The antibody Fv described here covers a lysine- and arginine-rich face of a GIY-YIG domain-containing protein from the Parcubacteria group. That surface takes in an exposed loop, parts of nearby helices and a patch of strand.

The target sequence is: MIYYVYVLKSERDGKRYIGITKNVNVRLKDHNRGKVRSTYKRQPLKLLYQEEYATTGEAKNRERYLKSGAGREWLDRRSIK

The starting Fv is: VH: QVQLVQSGAEVKKPGSSVKVSCKASGGTFNYFYFSWVRQAPGQGLEWMGWIGPADGDTNYAQKFQGRVIITADESSNTAYMELNSLKSEDTAVYYCAKEDDGTIPDDPNDPGNAFDIWGQGTMVTVSS VL: DIVLTQTPLSLPVSLGDQASISCRSSQSLLDSDGKYYFHWYLQKPGQSPKLLIYKVSNRASGVPDRFSGSGSGTDFTLKISRVEAEDLGVYFCSQIGDGFTVTFGAGTKLELK

The two are predicted to dock like this:
């Protein structure tokens, strides 16, 4: 089973969103249909970046990191914005 | 095993306010959305509003706009509902309930914004 | 504004009966993603509500297979194939609308004759 940690950009507010899914294409459509409560006021969203993980635990750990201040700096240094 | 434990019963006078707490244990607090739902004696369920603790975003039922304030404190894993300008019609059991934020949404067993865990309820009696 | 109308409001039964509870919406609940965010809850006497059926037809964890949900558009049904004493209580339907707002039906009390 493959889990993706993905990073979106809101074109409405210019800020990132970070999440986990098994299917990035389907999940991006969910965001842009207003089906994701954390982003329904932030449409449209576009995909910036994704990573694969074998377990939900690994994916959750990475998601927490990317949501931290250090993770923000990591994304900024790589121009994932 | 997620549990929601609410504060104890309260007796209030008309015109006052009440603040009910809902402490979550188990799971990750910021992955949940919390709703408040009330039930007057012998009546049905009435949704009041939700909060997402991660960003503090809220949405309130129109009937309660201006009287209800829902907040969350991540440090204590506690959501709160404050209802102001109490009337006798506000006498009810107040429930908190949670749903997942859909962080891992492709689970075929995902309840899709249903309230899968409820608190035990808090009786608020408003009488003169 | 979506209104959910449950019928009957009271359903007297004998143990072992089949029971059927209806919930009708004032407008179609079909979401743009082709799914229905429509749920059933059971509140047993003296207890908090508990999730029974989610997304029309999916049983929540621990719910026996004598419970089944069905429906589409505006009309939804909960069936109990063989009522047991533990099934008594009030059944509520619900739906999720714009802004993730929630509407409940008024409830159907399943009670012994």

Every structure and binding effect below is a computed prediction, and nothing has been measured. Residues are numbered sequentially along each chain, without an antibody numbering scheme. Binder residues are marked VH or VL, and unmarked residues belong to the target. Each mutant is built on, and compared with, the working design, meaning the best one so far.

## VH Ile104 to leucine

The binder is changed by VH I104L, with no net effect predicted on binding. In CDR-H3, the isoleucine rests against Ile20, Thr56 and Lys60. Leucine keeps Ile20 and Thr56 and trades Lys60 for Tyr3. The patch seems to accept either shape of aliphatic side chain, and isoleucine stays.

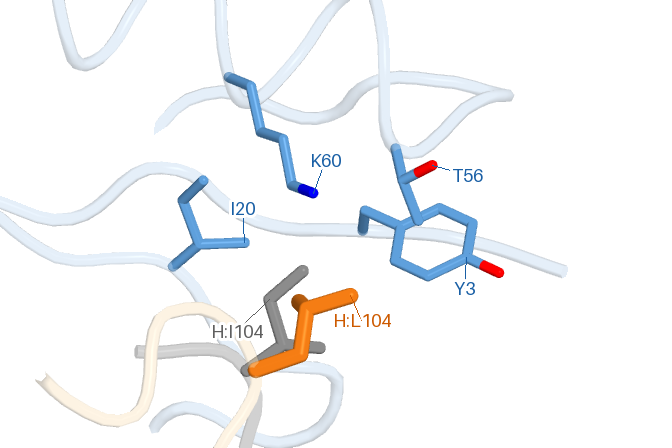
VH I104L beside Tyr3, Ile20, Thr56 and Lys60, with the old side chain in gray, the new one in orange and target residues in blue. Each close-up shows one of several predicted models, with close polar atoms joined by dashes; the description keeps to bonds found in a majority of the models.

## VH Tyr31 to serine

The binder with VH Y31S should bind about as avidly as the working design. This CDR-H1 tyrosine only grazes Glu63, and serine makes no lasting contact. The ring apparently contributes little, but removing it gains nothing, so it remains.

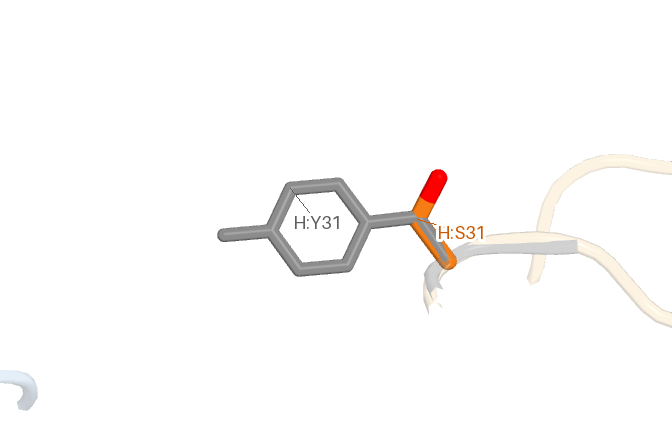
VH Y31S, with the old binder laid onto the new pose and no target residue near enough to draw.

## VH Asp57 to proline

The VH D57P mutant is predicted to bind less tightly. The aspartate, in CDR-H2, lies against Lys41 and forms a salt bridge with it. The mutant has no reliable pose, so its contacts cannot be read. Proline removes the charge and restricts the backbone, and either could be the cost.

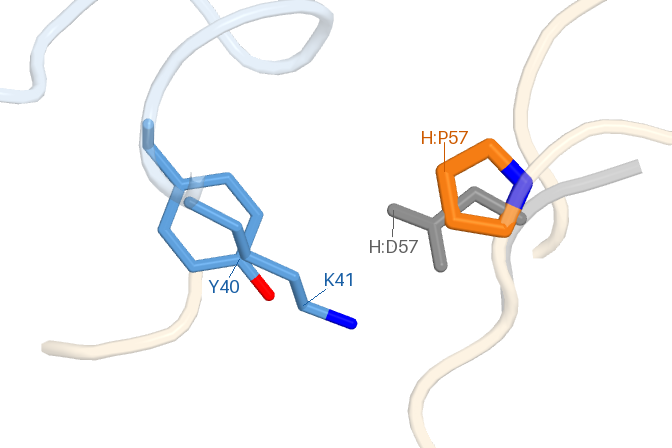
VH D57P near Tyr40 and Lys41, with the mutant laid onto the earlier design's pose.

## VH Glu99 to serine

Next to the working design, VH E99S is expected to bind better. The CDR-H3 glutamate packs against Arg37 and makes a salt bridge to it. Serine hydrogen-bonds to the same arginine, while nearby VH Asp101 picks up the salt bridge. Arg37 thus keeps an acidic partner, perhaps in a less crowded arrangement. The swap joins the working design.

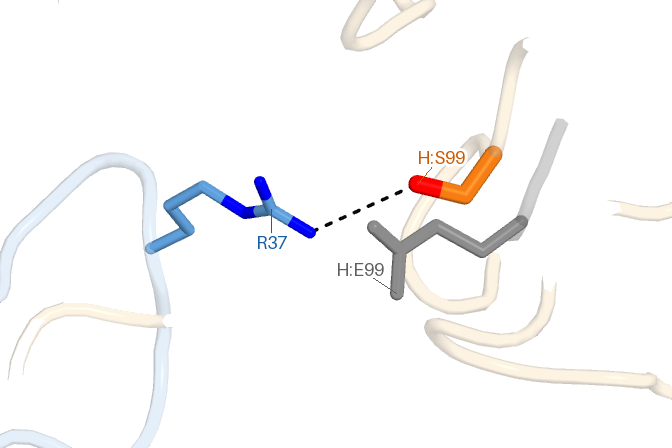
VH E99S beside Arg37.

## VH Trp50 to glutamate

The swap VH W50E brings a large predicted loss of binding. The CDR-H2 tryptophan lies against Arg37 and Tyr40, and with glutamate no convincing pose emerges. An acid might seem a natural partner for arginine, but it probably cannot replace the broad aromatic face that supports both residues.

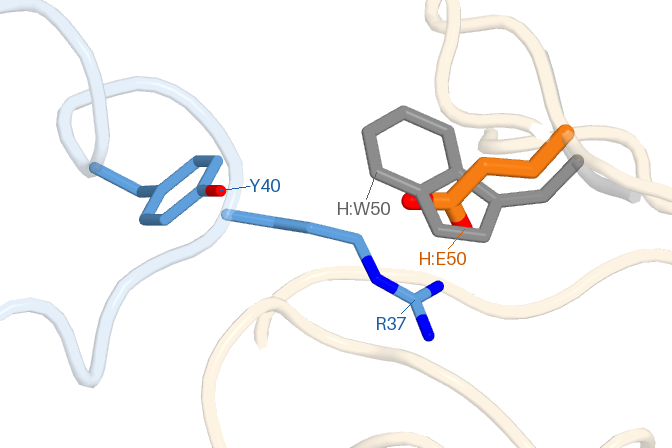
VH W50E beside Arg37 and Tyr40.

## VL Ser32 to proline

With VL S32P, the binder should hold the target about as avidly as before. The CDR-L1 serine brushes Arg33 and Lys35, and proline brushes only Arg33. Little seems to be at stake in these glancing contacts, and serine is kept.

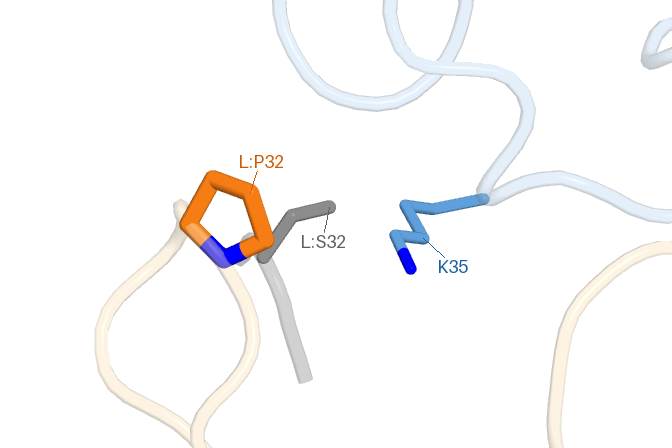
VL S32P near Lys35.

## VH Trp50 to glutamine

The VH W50Q mutant is predicted to bind far less tightly. It too gives up the tryptophan's packing on Arg37 and Tyr40 and finds no reliable pose. Since glutamine is neutral, the missing ring explains both results better than glutamate's charge does.

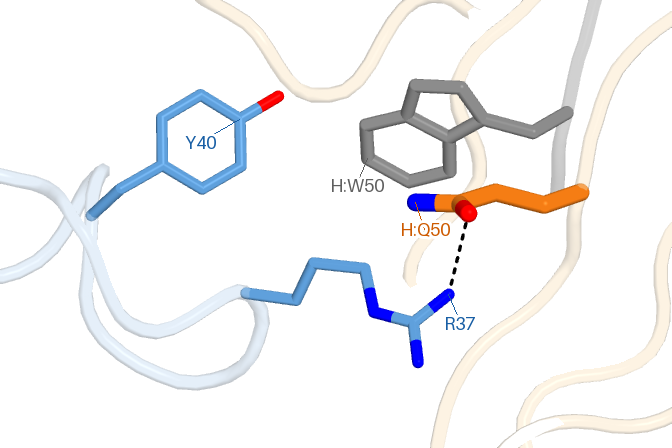
VH W50Q beside Arg37 and Tyr40.

## VL Leu29 and Gly99

The VL L29Q + G99I mutant is expected to bind better than the working design. VL position 29 has no steady contact with either side chain. In CDR-L3, glycine hardly reaches Tyr40, whereas isoleucine packs against it. Elsewhere, VL Ser32 gains a hydrogen bond to Asp30, and VH Pro105 loses touch with Thr21.

Added nonpolar contact with Tyr40 is a plausible cause, though neither swap is tested alone. Both are carried forward.

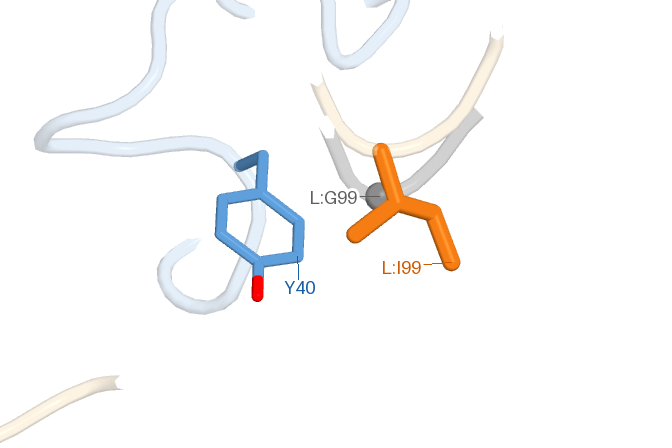
VL G99I beside Tyr40.

## VL Ile99 to leucine

Changing the binder by VL I99L has no net predicted effect. Leucine packs on Tyr40 as isoleucine does, which suggests that the exact branching matters little here. The working design keeps isoleucine.

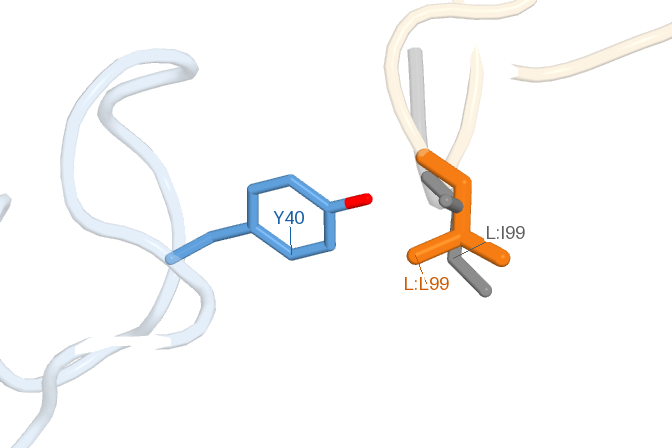
VL I99L beside Tyr40.

## VH Tyr33 and VL Asp33

The binder with VH Y33N + VL D33E should bind less avidly. The CDR-H1 tyrosine packs on Arg37 and hydrogen-bonds to the backbone of Ser38. Asparagine touches and hydrogen-bonds to Arg37 but loses Ser38. In CDR-L1, the aspartate only skims Val26 and Asp30, while the longer glutamate brings its negative charge close to Asp30.

The pose shifts. VH Asp55 gains a salt bridge to Arg37 and VL Tyr37 a hydrogen bond to the Lys35 backbone, but VH Ile104 leaves Thr56 and VL Ser32 loses its bond to Asp30. The lost ring, the charge repulsion or both could be responsible.

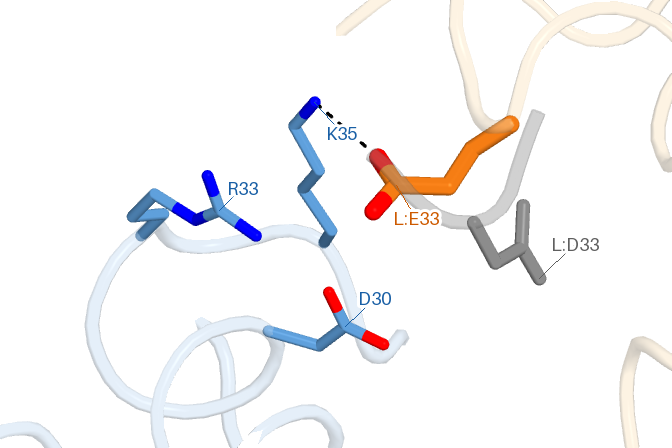
VL D33E near Asp30, Arg33 and Lys35, with the old binder laid onto the new pose.

## VH Tyr31 and VL Phe100

The VH Y31M + VL F100Y mutant is predicted to bind much less tightly. Methionine packs on Lys67, which the VH tyrosine now only grazes. In CDR-L3, phenylalanine nestles against Lys35, Val36, Arg37 and Tyr40. Its replacement hydrogen-bonds to the backbone of Lys35 and Arg37 and still packs on Val36 and Arg37, but no longer on Lys35 or Tyr40.

The added hydroxyl may pull the ring out of a snug seat. The earlier tolerance of serine at VH 31 also points toward F100Y, although the two swaps are not separated.

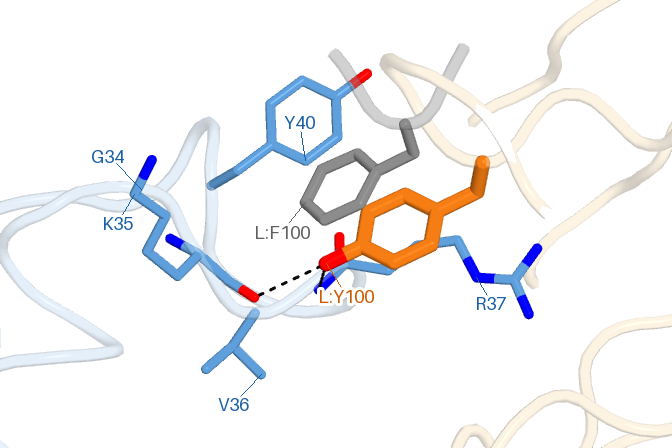
VL F100Y among Gly34, Lys35, Val36, Arg37 and Tyr40.

## VL Asp33 to phenylalanine

Compared with the working design, VL D33F is expected to bind better. Where aspartate barely reaches Val26 and Asp30, phenylalanine packs on Val26 and Arg27. Neighboring VL Ser32 adds hydrogen bonds, to Arg33 and through its own backbone to Asp30, although VL Asp31 now sits near the like-charged Asp30.

The gain probably comes from removing an acid near Asp30 and covering nonpolar helix surface with a ring. The working design takes this swap.

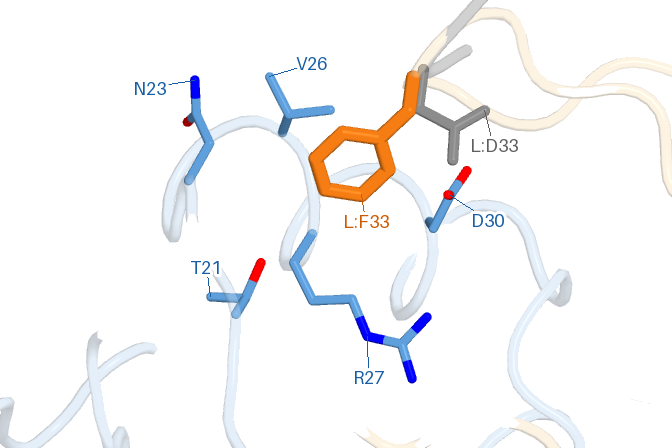
VL D33F with Thr21, Asn23, Val26, Arg27 and Asp30.

## VH Trp50 and VL Ser32

Combining VH W50E + VL S32H sharply impairs predicted binding. This time glutamate forms a salt bridge with Arg37, in place of the tryptophan's packing on Arg37 and Tyr40. Histidine makes no steady contact, giving up the serine's hydrogen bonds to Asp30 and Arg33.

The binder moves, and VH Asp57 loses its hold on Tyr40 and Lys41. New contacts from VH Tyr31 and VH Asp101 to Lys67, and from the VH Thr58 backbone to Lys41, evidently do not compensate. W50E alone already caused a large predicted loss, so the histidine's share is unclear.

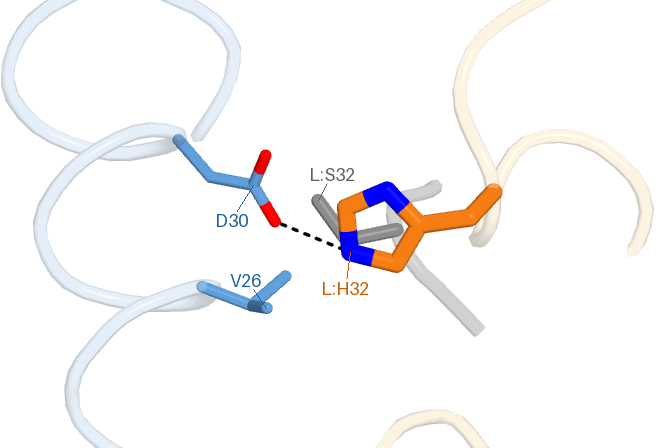
VL S32H near Val26 and Asp30, with the old binder laid onto the new pose.

## VH Ile104 to histidine

The binder carrying VH I104H should bind less avidly. In the working design, isoleucine now packs on Tyr3, Ile20 and Thr56. Histidine keeps only Ile20 of these, leaning toward Lys60 and hydrogen-bonding to Glu63. VH Thr103 also gains a backbone hydrogen bond with Ile20, and VH Asp107 a salt bridge with Lys60. Given that leucine was tolerated, this patch seems to value aliphatic packing over extra polar bonds.

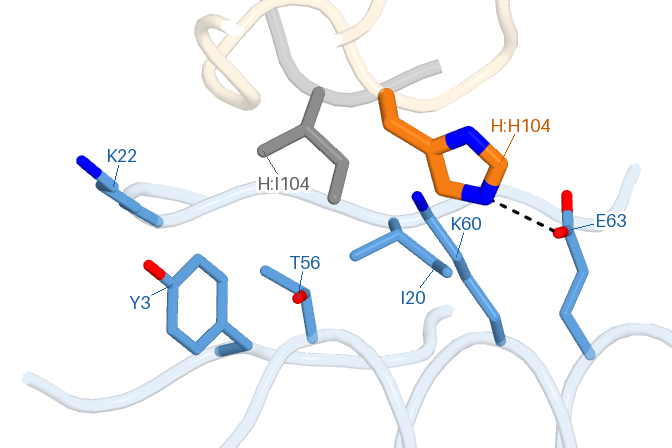
VH I104H among Tyr3, Ile20, Lys22, Thr56, Lys60 and Glu63.

## VH Tyr33 to glutamine

The VH Y33Q mutant is predicted to bind far less tightly. Glutamine still lies against Arg37 but loses the tyrosine's hydrogen bond to the Ser38 backbone. As with asparagine, VH Asp55 forms a salt bridge to Arg37 without rescuing the design. Tyrosine likely suits this spot because it offers both a ring for the arginine and a hydroxyl that reaches the backbone.

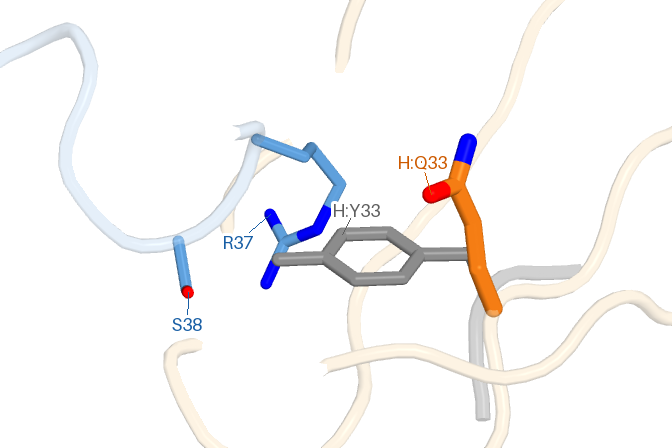
VH Y33Q beside Arg37 and Ser38.

## What the target asks of a binder

The best design overall carries VH E99S and VL L29Q + D33F + G99I. It has a confidently modelled interface and is predicted to bind far better than the starting Fv.

Its sequence is: VH: QVQLVQSGAEVKKPGSSVKVSCKASGGTFNYFYFSWVRQAPGQGLEWMGWIGPADGDTNYAQKFQGRVIITADESSNTAYMELNSLKSEDTAVYYCAKSDDGTIPDDPNDPGNAFDIWGQGTMVTVSS VL: DIVLTQTPLSLPVSLGDQASISCRSSQSQLDSFGKYYFHWYLQKPGQSPKLLIYKVSNRASGVPDRFSGSGSGTDFTLKISRVEAEDLGVYFCSQIGDIFTVTFGAGTKLELK

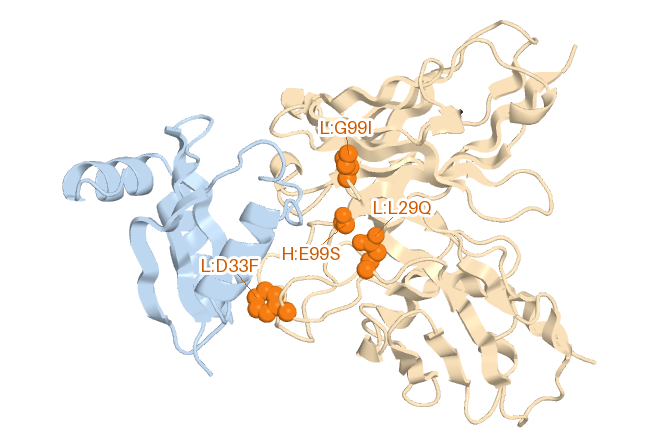
The whole final complex, with the target in pale blue, the binder in pale orange and side chains that differ from the start as orange spheres.

The predictions favor an aromatic cradle for the loop bearing Arg37 and Tyr40, built from VH Tyr33, VH Trp50 and VL Phe100, with isoleucine or leucine at VL 99 alongside. Acids fit beside this cradle: VH Asp57 meets Lys41, and VH Asp101 meets Arg37 when VH 99 is serine.

Away from the loop, they favor an aliphatic side chain at VH 104 for the Ile20 patch and phenylalanine at VL 33 against Val26 and Arg27, with VL Ser32 hydrogen-bonding to Asp30 and Arg33. VH Pro105 on Arg27 and VH Asp106 on Lys22 also contribute contacts, though neither is varied here.

The predictions argue against proline at VH 57, an acid at VL 33 and, less certainly, a hydroxyl on the VL 100 ring. Above all, they discourage trading close nonpolar packing for polar side chains, even when the trade brings new hydrogen bonds or salt bridges on this highly charged surface.